Designing a minibinder against a Sphingomonadales endonuclease domain-containing protein

The surface that the binder covers is built from strands, loops and neighboring helices of an endonuclease domain-containing protein from Sphingomonadales. One part carries positive charge from arginine and lysine, while the adjoining part offers histidine, proline, glycine and valine. The binder is a helical miniprotein of 79 residues that meets this surface with its second and third helices. All structures and outcomes here are computed, and none is measured in an experiment.

The target sequence, which may be one domain of the protein, is: MARARALRRAMSPPEAALWQILRARPGGLKFRRQHPAGPYVLDFYCPAARLAIEIDGIAHEMGANPERDERRDAWLQAQGYRVLRIVAGEVRDNAEGVLRHILNSCAA

The starting binder sequence is: MEKKEALEKLAELIAKGIELAEKSGKDDPKAFFAAMDVAFDFIDELDDAGADEDVVDELIYEARAAFRRVYKYLKEKKQ

Computed backbone of the complex, before any changes:
């Protein structure tokens, strides 16, 4: 219980910043956080576009292990998910550009 | 809606969705995803209505935990 609460409430600064933007339903789209996808948990997810949004560098193991990232992406893509990876620094330095990229990706 | 009431409603939606997914042929991932969408749509509606963030977070955790457990069960049963 305590560990699970900490995990679901603890967001990195770039994750928290992006959530405040996505929570506002930009472009009329609903976004979810911490959304389950089979064996994985997505940082953010847009159900209308079936778009998984992953902030690179949130978890050291995920960002530093390309074989694991490739398996995750392949599984997600086989299930019909599209995957967008965002560099954490871009959220801090160019949130407006990140949002535009996300919305363009949802529209594709 | 109060936290206790929201958790009870969520549990009801999850249980109903899993029951329907099992009846529709348990190897069909569409039924499982539909059940998950119903539960998360409920959470989305509460969040949009201004529910306390701690309540929303707890609902997300409970739904996530429940569907991950069901996913594992279904994968093991297929073997």
């Amino acid at each position: 219980m305590a560990r699970a609460r900490a995990l679901r409430r603890a967001m990195s600064p770039p994750e928290a910043a992006l959530w405040q933007i996505l929570r506002a339903r930009p472009g009329g789209l609903k976004f979810r956080r911490q959304h389950p996808a089979g064996p994985y948990v997505l940082d953010f997810y847009c159900p209308a576009a079936r778009l998984a949004i992953e902030i690179d560098g949130i978890a050291h193991e995920m960002g530093a292990n390309p074989e694991r990232d490739e398996r995750r992406d392949a599984w997600l893509q086989a299930q019909g998910y599209r995957v967008l990876r965002i560099v954490a620094g871009e959220v801090r330095d160019n949130a407006e550009g990140v949002l535009r990229h996300i919305l363009n990706s949802c529209a594709a | 809606m109060e936290k206790k009431e929201a958790l009870e409603k969520l549990a009801e939606l999850i249980a109903k969705g899993i029951e329907l997914a099992e009846k529709s042929g348990k190897d069909d991932p569409k039924a499982f995803f539909a059940a998950m969408d119903v539960a998360f749509d409920f959470i989305d509606e509460l969040d949009d209505a201004g529910a306390d963030e701690d309540v929303v977070d707890e609902l997300i955790y409970e739904a996530r935990a429940a569907f991950r457990r069901v996913y594992k069960y279904l994968k093991e049963k297929k073997q």

At the start, the binder's second helix lays Met36 and Phe40 against target Pro36, and its aspartates form salt bridges with target Arg23, Arg25, Lys30 and Arg32. The third helix runs from binder Glu53, beside target Arg23, to binder Tyr71, beside target Gly38 and Pro39. Each mutant is made from the baseline, the best design so far, and compared with it. Replacements are always in the binder.

Changing isoleucine 60 to glutamine is predicted to be harmful. Ile60, in the third helix, rests against target Arg33, whose side chain has a hydrocarbon stem beneath its charged tip. A polar amide may suit that stem less well, but the mutant cannot be placed reliably on the target, so its contacts are unknown. Ile60 stays.

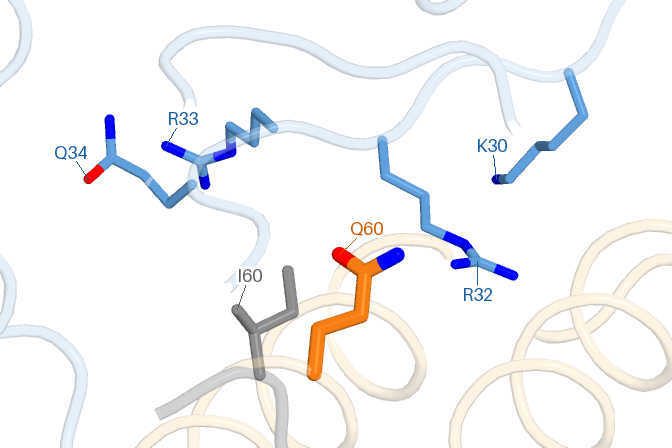
Binder isoleucine 60 to glutamine, with the old side chain in gray, the new one in orange, and target Lys30, Arg32, Arg33 and Gln34 in blue. The close-ups each come from a single predicted structure, whose polar contacts are dashed; the text counts only contacts that most of the models share.

Changing phenylalanine 32 to tyrosine is predicted to be helpful. The replacement adds a hydroxyl to an aromatic ring in the second helix. Neither side chain keeps a consistent contact with the target, so the contacts do not explain the gain. Binder Tyr32 becomes part of the baseline.

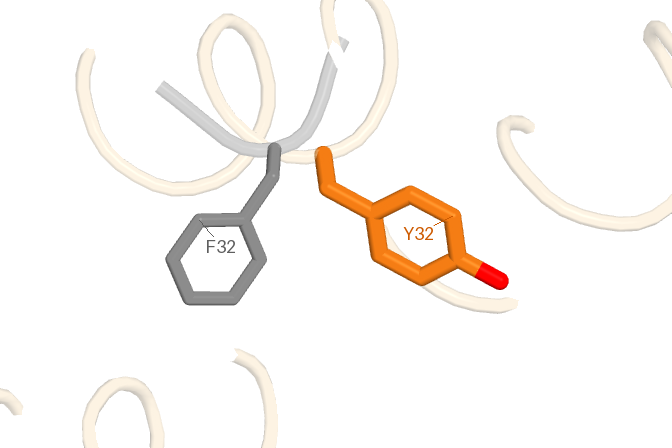
Binder phenylalanine 32 to tyrosine, with no target residue near enough to be drawn.

The mutant carrying phenylalanine 40 to methionine is predicted to bind more weakly. From the second helix, Phe40 lies against target Arg32, His35 and Pro36. Methionine still reaches Arg32 and Pro36 but loses His35. A thin, flexible chain probably covers this patch less fully than a broad ring, even though both are hydrophobic. The baseline keeps Phe40.

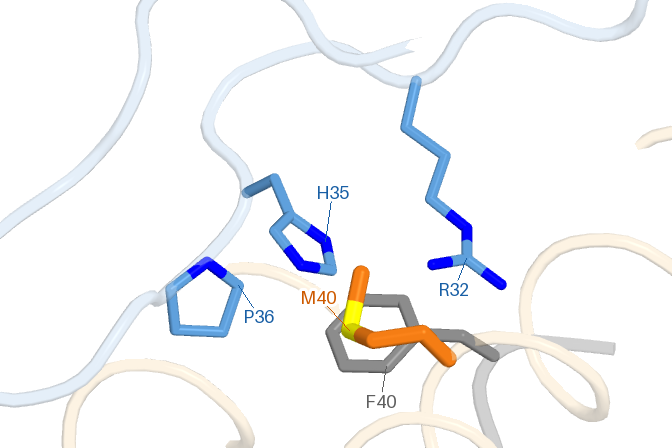
Binder phenylalanine 40 to methionine, beside target Arg32, His35 and Pro36.

Combining phenylalanine 40 to methionine with arginine 64 to lysine is computed to be unfavorable. Met40 again lacks the contact with target His35. In the third helix, Arg64 hydrogen-bonds to target Gln34 and leans on target Pro36 and Val41, while Lys64 keeps the hydrogen bond and Val41 but leaves Pro36. Since Met40 is unfavorable by itself, the result cannot be pinned on the lysine. The pair is dropped.

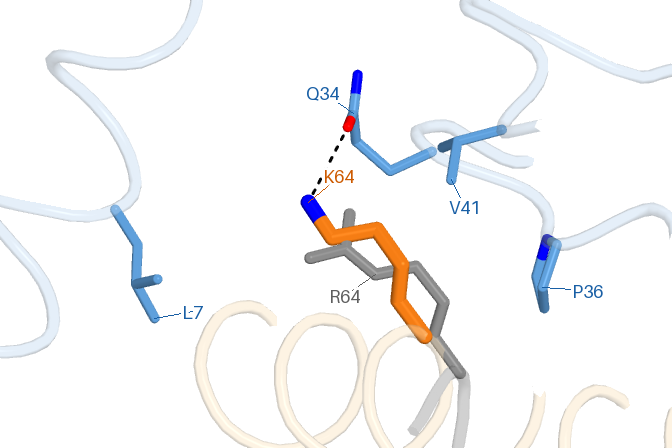
Binder arginine 64 to lysine, with target Leu7, Gln34, Pro36 and Val41.

The replacement of aspartate 47 to glutamate is predicted to boost binding. Asp47, in the second helix, forms a salt bridge with target Lys30, and Glu47 pairs with both Lys30 and target Arg33. Glutamate carries the same charge on a chain one carbon longer, which plausibly gives it the reach to serve both basic residues. Nearby, binder Glu53 gains a hydrogen bond to target Trp19. Glu47 joins Tyr32 in the baseline.

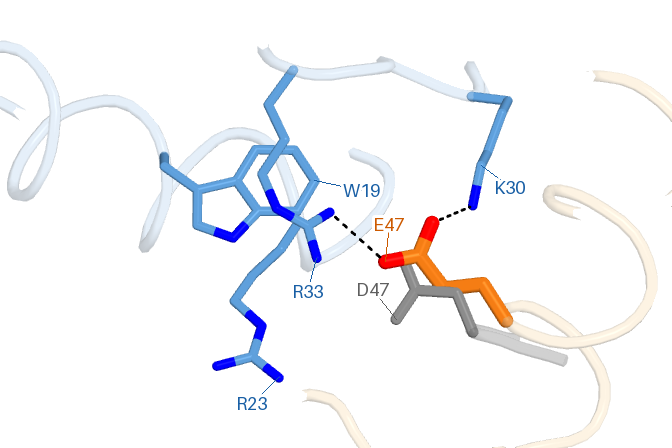
Binder aspartate 47 to glutamate, with target Trp19, Arg23, Lys30 and Arg33.

Switching phenylalanine 40 to tyrosine is predicted to diminish binding. Tyr40 touches target Arg32, His35 and Pro36 just as Phe40 does, so no lost contact accounts for the result. One possibility is that the added hydroxyl is crowded, or sheds water without finding a hydrogen-bond partner. Phe40 is retained.

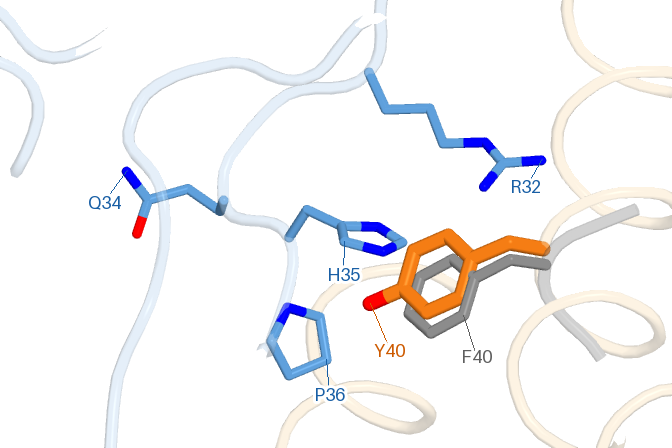
Binder phenylalanine 40 to tyrosine, with target Arg32, Gln34, His35 and Pro36.

With isoleucine 60 to glutamate, the mutant is predicted to bind far more weakly. Ile60 lies against target Arg33, so an acid might seem a natural partner, yet no trustworthy bound arrangement emerges for Glu60. Together with the glutamine result, this suggests that the position needs nonpolar packing, and that partly burying a charge costs more than the nearby arginine can repay. The baseline is unchanged.

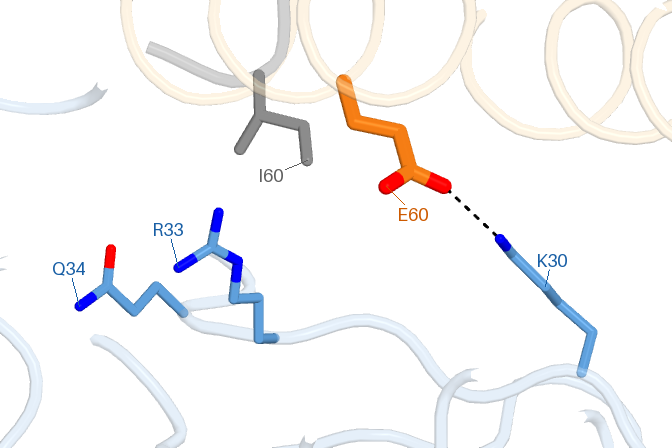
Binder isoleucine 60 to glutamate, with target Lys30, Arg33 and Gln34.

Changing aspartate 57 to tyrosine is predicted to be harmless, with no clear gain. In the baseline, this third-helix aspartate sits against target Ala4 and Arg8 and forms salt bridges with target Arg8 and Arg33. Tyrosine gives up the charge pairing but lies against all of these residues and hydrogen-bonds to Arg33. Binder Glu53 meanwhile picks up a salt bridge to Arg33 and loses its hydrogen bond to target Trp19. The gains and losses may roughly cancel, and Asp57 stays.

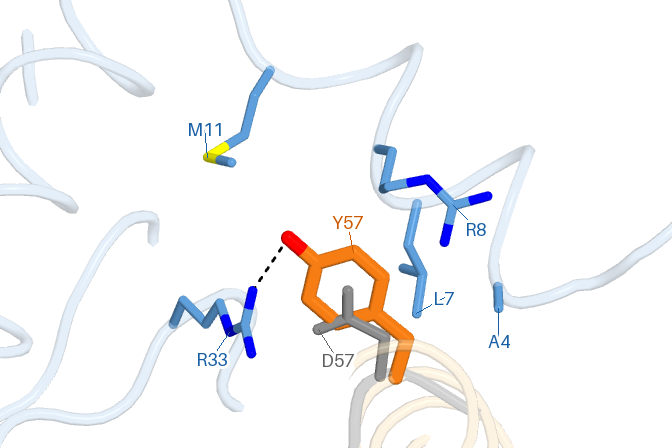
Binder aspartate 57 to tyrosine, with target Ala4, Leu7, Arg8, Met11 and Arg33.

Together, valine 56 to aspartate and tyrosine 71 to tryptophan are computed to be about neutral. Both sit in the third helix. Val56 only grazes target Arg33, whereas Asp56 forms a salt bridge with it. However, binder Glu47 loses its own bridge to Arg33, and binder Glu53 loses its bond to target Trp19, so the new acid may merely take over an existing job. Trp71 covers target Gly38, Pro39 and Trp75, as Tyr71 does. Neither replacement is carried forward.

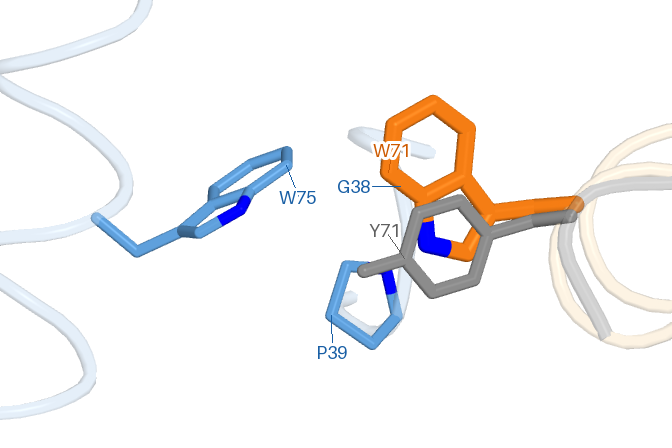
Binder tyrosine 71 to tryptophan, with target Gly38, Pro39 and Trp75.

Pairing aspartate 41 to leucine with glutamate 47 to serine is predicted to be harmful. Both remove negative charge from the second helix. The salt bridge from Asp41 to target Arg32 gives way to a faint leucine contact. Ser47 only brushes target Lys30, where Glu47 pairs with Lys30 and Arg33. Lost charge complementarity is the likely cause, though the share due to each replacement is unknown. Both acids remain in the baseline.

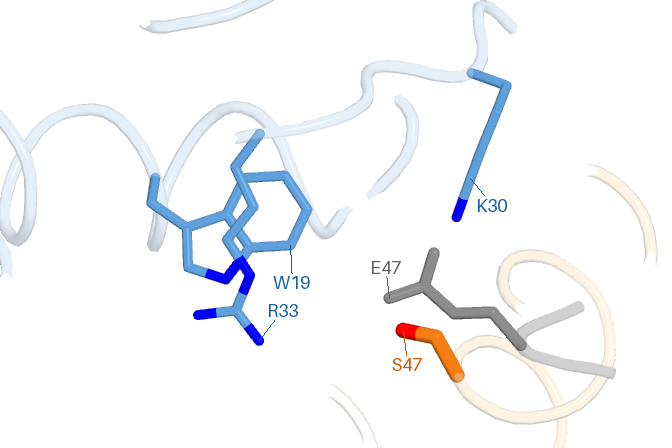
Binder glutamate 47 to serine, with target Trp19, Lys30 and Arg33.

Methionine 36 to tryptophan, along with glutamate 53 to tryptophan, is predicted to diminish binding greatly. Met36 sits against target Pro36, which the bulkier Trp36 scarcely meets. Glu53 has a salt bridge to target Arg23 and a hydrogen bond to target Trp19, and Trp53 trades these for packing against Trp19, Arg23 and Arg33. Binder Phe67 gains contact with target Pro36 and Gly38, while binder Glu47 loses its bridge to Arg33. The added packing apparently cannot make up for what is disrupted, but neither tryptophan can be blamed individually. Both are discarded.

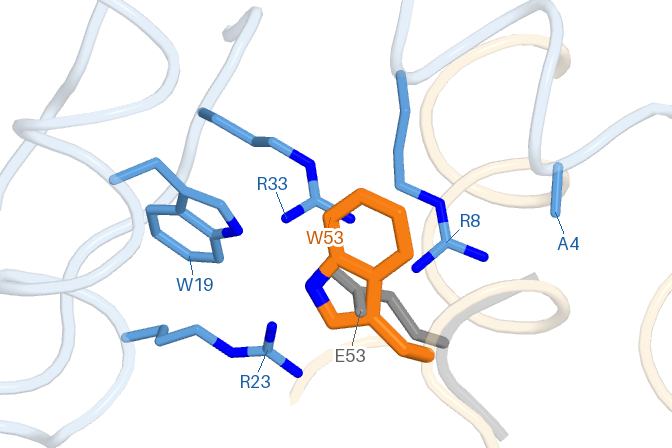
Binder glutamate 53 to tryptophan, with target Ala4, Arg8, Trp19, Arg23 and Arg33.

Changing tyrosine 71 to serine is computed to be unfavorable. The tyrosine ring spans target Gly38 and Pro39 in a loop and target Trp75 in a helix, while serine reaches only Gly38. The hydrogen bond from binder Glu53 to target Trp19 also disappears. A large ring seems to suit this site because it offers a broad face to the proline and tryptophan. Tyr71 is kept.

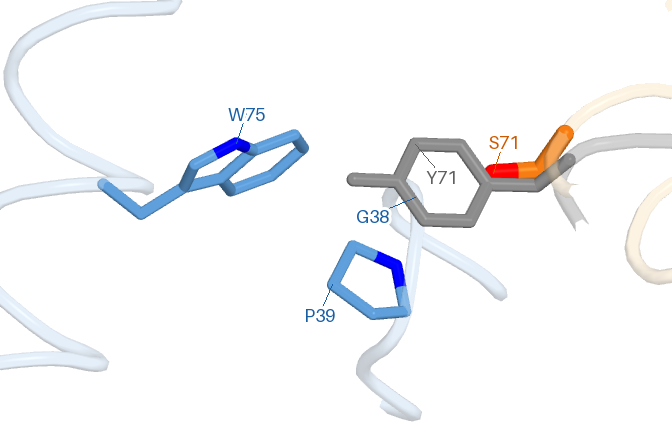
Binder tyrosine 71 to serine, with target Gly38, Pro39 and Trp75.

The isoleucine 60 to valine mutant is predicted to bind more weakly. Valine is one carbon smaller and only skims target Arg33 and Gln34, where isoleucine presses against Arg33. Binder Glu47 loses its bridge to Arg33 and binder Glu53 its bond to target Trp19, although binder Phe33 gains contact with target Gln79 and Tyr81. With the polar replacements also unfavorable, position 60 appears to need both hydrophobic character and sufficient size. Ile60 remains.

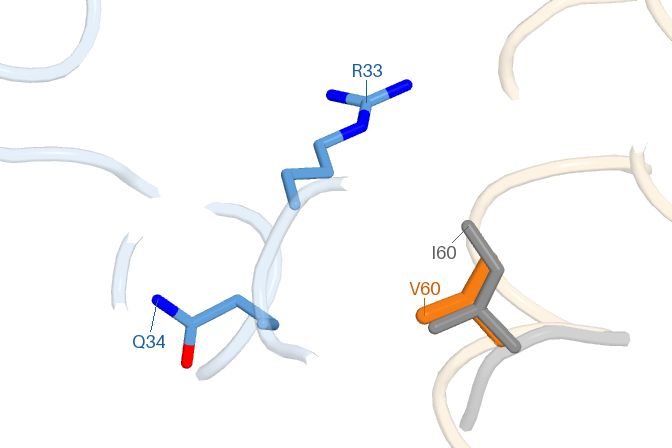
Binder isoleucine 60 to valine, with target Arg33 and Gln34.

The mutant with proline 29 to leucine and arginine 64 to lysine is predicted to bind more tightly. Pro29, early in the second helix, has no lasting target contact, and Leu29 lightly touches target Gln79. Lys64 keeps the packing of Arg64 against target Pro36 and Val41 but lacks the hydrogen bond to target Gln34. Binder Phe33 settles against target Gln79 and Tyr81, and binder Glu53 loses its bond to target Trp19. Removing the rigid proline may let this end of the helix sit differently, but the same Phe33 contacts occur in the unfavorable Val60 mutant, so they do not guarantee a gain. Neither replacement is tested alone, and both enter the baseline.

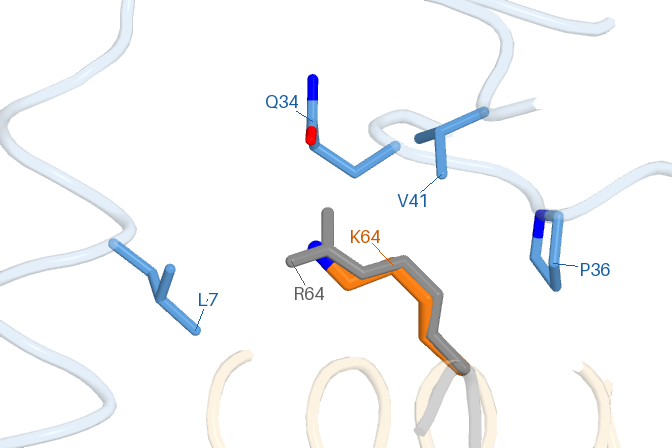
Binder arginine 64 to lysine, beside target Leu7, Gln34, Pro36 and Val41.

Changing methionine 36 to leucine is predicted to leave binding about the same. Leu36 preserves the contact of Met36 with target Pro36 and adds one with target His35. Either medium-sized hydrophobic side chain seems able to cover the proline, and the extra contact brings no evident benefit. Met36 stays.

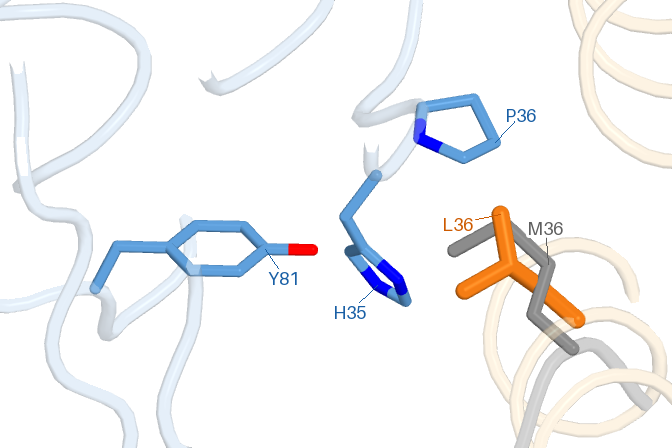
Binder methionine 36 to leucine, with target His35, Pro36 and Tyr81.

On the present baseline, phenylalanine 40 to methionine is again computed to be unfavorable. Met40 retains target Arg32 and Pro36 and misses His35, as before. Binder Lys64 also slips off Pro36, while binder Phe33 gains target Trp75 and binder Phe67 gains Pro36. These shifts apparently do not compensate for the missing ring, and Phe40 is kept.

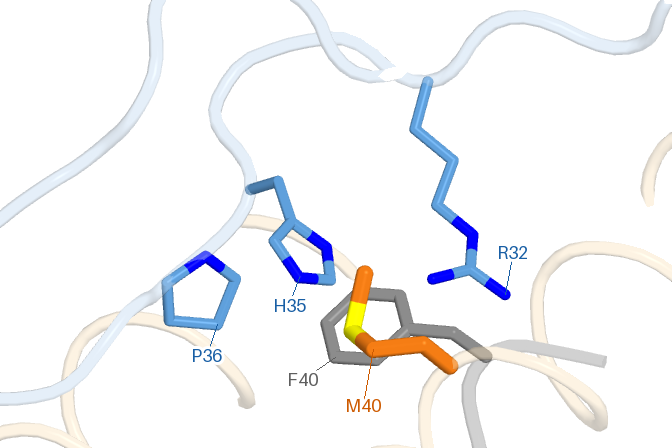
Binder phenylalanine 40 to methionine, with target Arg32, His35 and Pro36.

Switching leucine 29 to tyrosine is predicted to be harmless but no help. Both side chains make only glancing contact with target Gln79, which suggests that this edge of the interface has little preference between them. The baseline keeps Leu29.

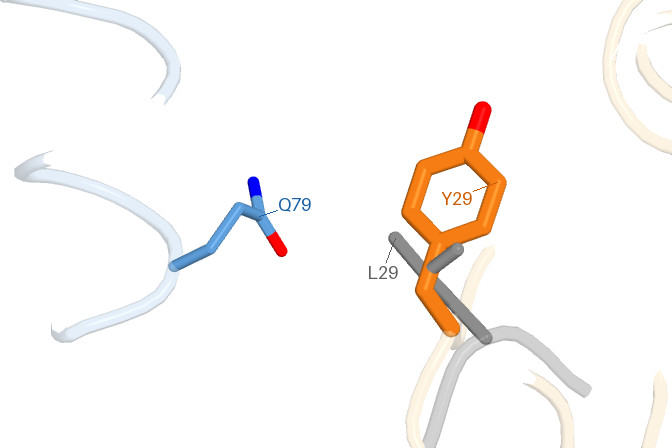
Binder leucine 29 to tyrosine, beside target Gln79.

The best design overall carries proline 29 to leucine, phenylalanine 32 to tyrosine, aspartate 47 to glutamate and arginine 64 to lysine. It is predicted to bind far more tightly than the starting design, and its interface is modelled with confidence.

Its sequence is: MEKKEALEKLAELIAKGIELAEKSGKDDLKAYFAAMDVAFDFIDELEDAGADEDVVDELIYEAKAAFRRVYKYLKEKKQ

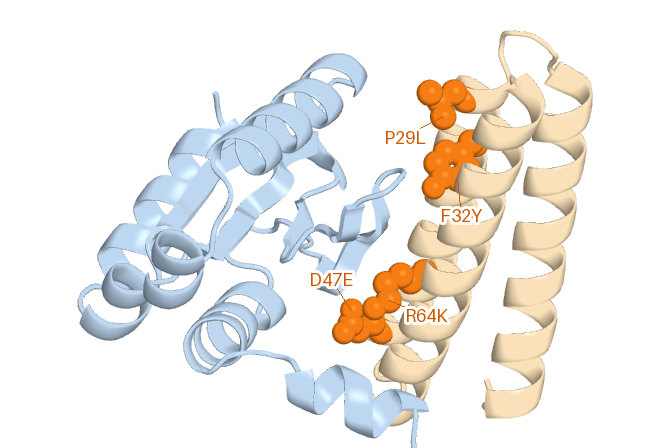
The whole final complex, with the target in pale blue, the binder in pale orange, and side chains that differ from the start as orange spheres.

Against this target, the predictions favor closely fitted hydrophobic side chains next to a band of acids. Binder position 40 does best with phenylalanine over target Arg32, His35 and Pro36, and position 60 with isoleucine against target Arg33. Position 71 favors a large aromatic ring across target Gly38, Pro39 and Trp75, while position 36 accepts methionine or leucine on target Pro36. Binder Asp41, Asp44, Glu47, Asp48, Glu53 and Asp57 face the basic surface formed by target Arg8, Arg23, Arg25, Lys30, Arg32 and Arg33. Glutamate is preferred to aspartate at 47, and tyrosine is tolerated at 57. Binder Tyr32 and the pairing of Leu29 with Lys64 are also favored, for less certain reasons.

The predictions argue against a polar, charged or smaller side chain at binder position 60, methionine or tyrosine at 40, and serine at 71. They also disfavor removing the acids at 41 and 47 together, and placing tryptophans at 36 and 53 together.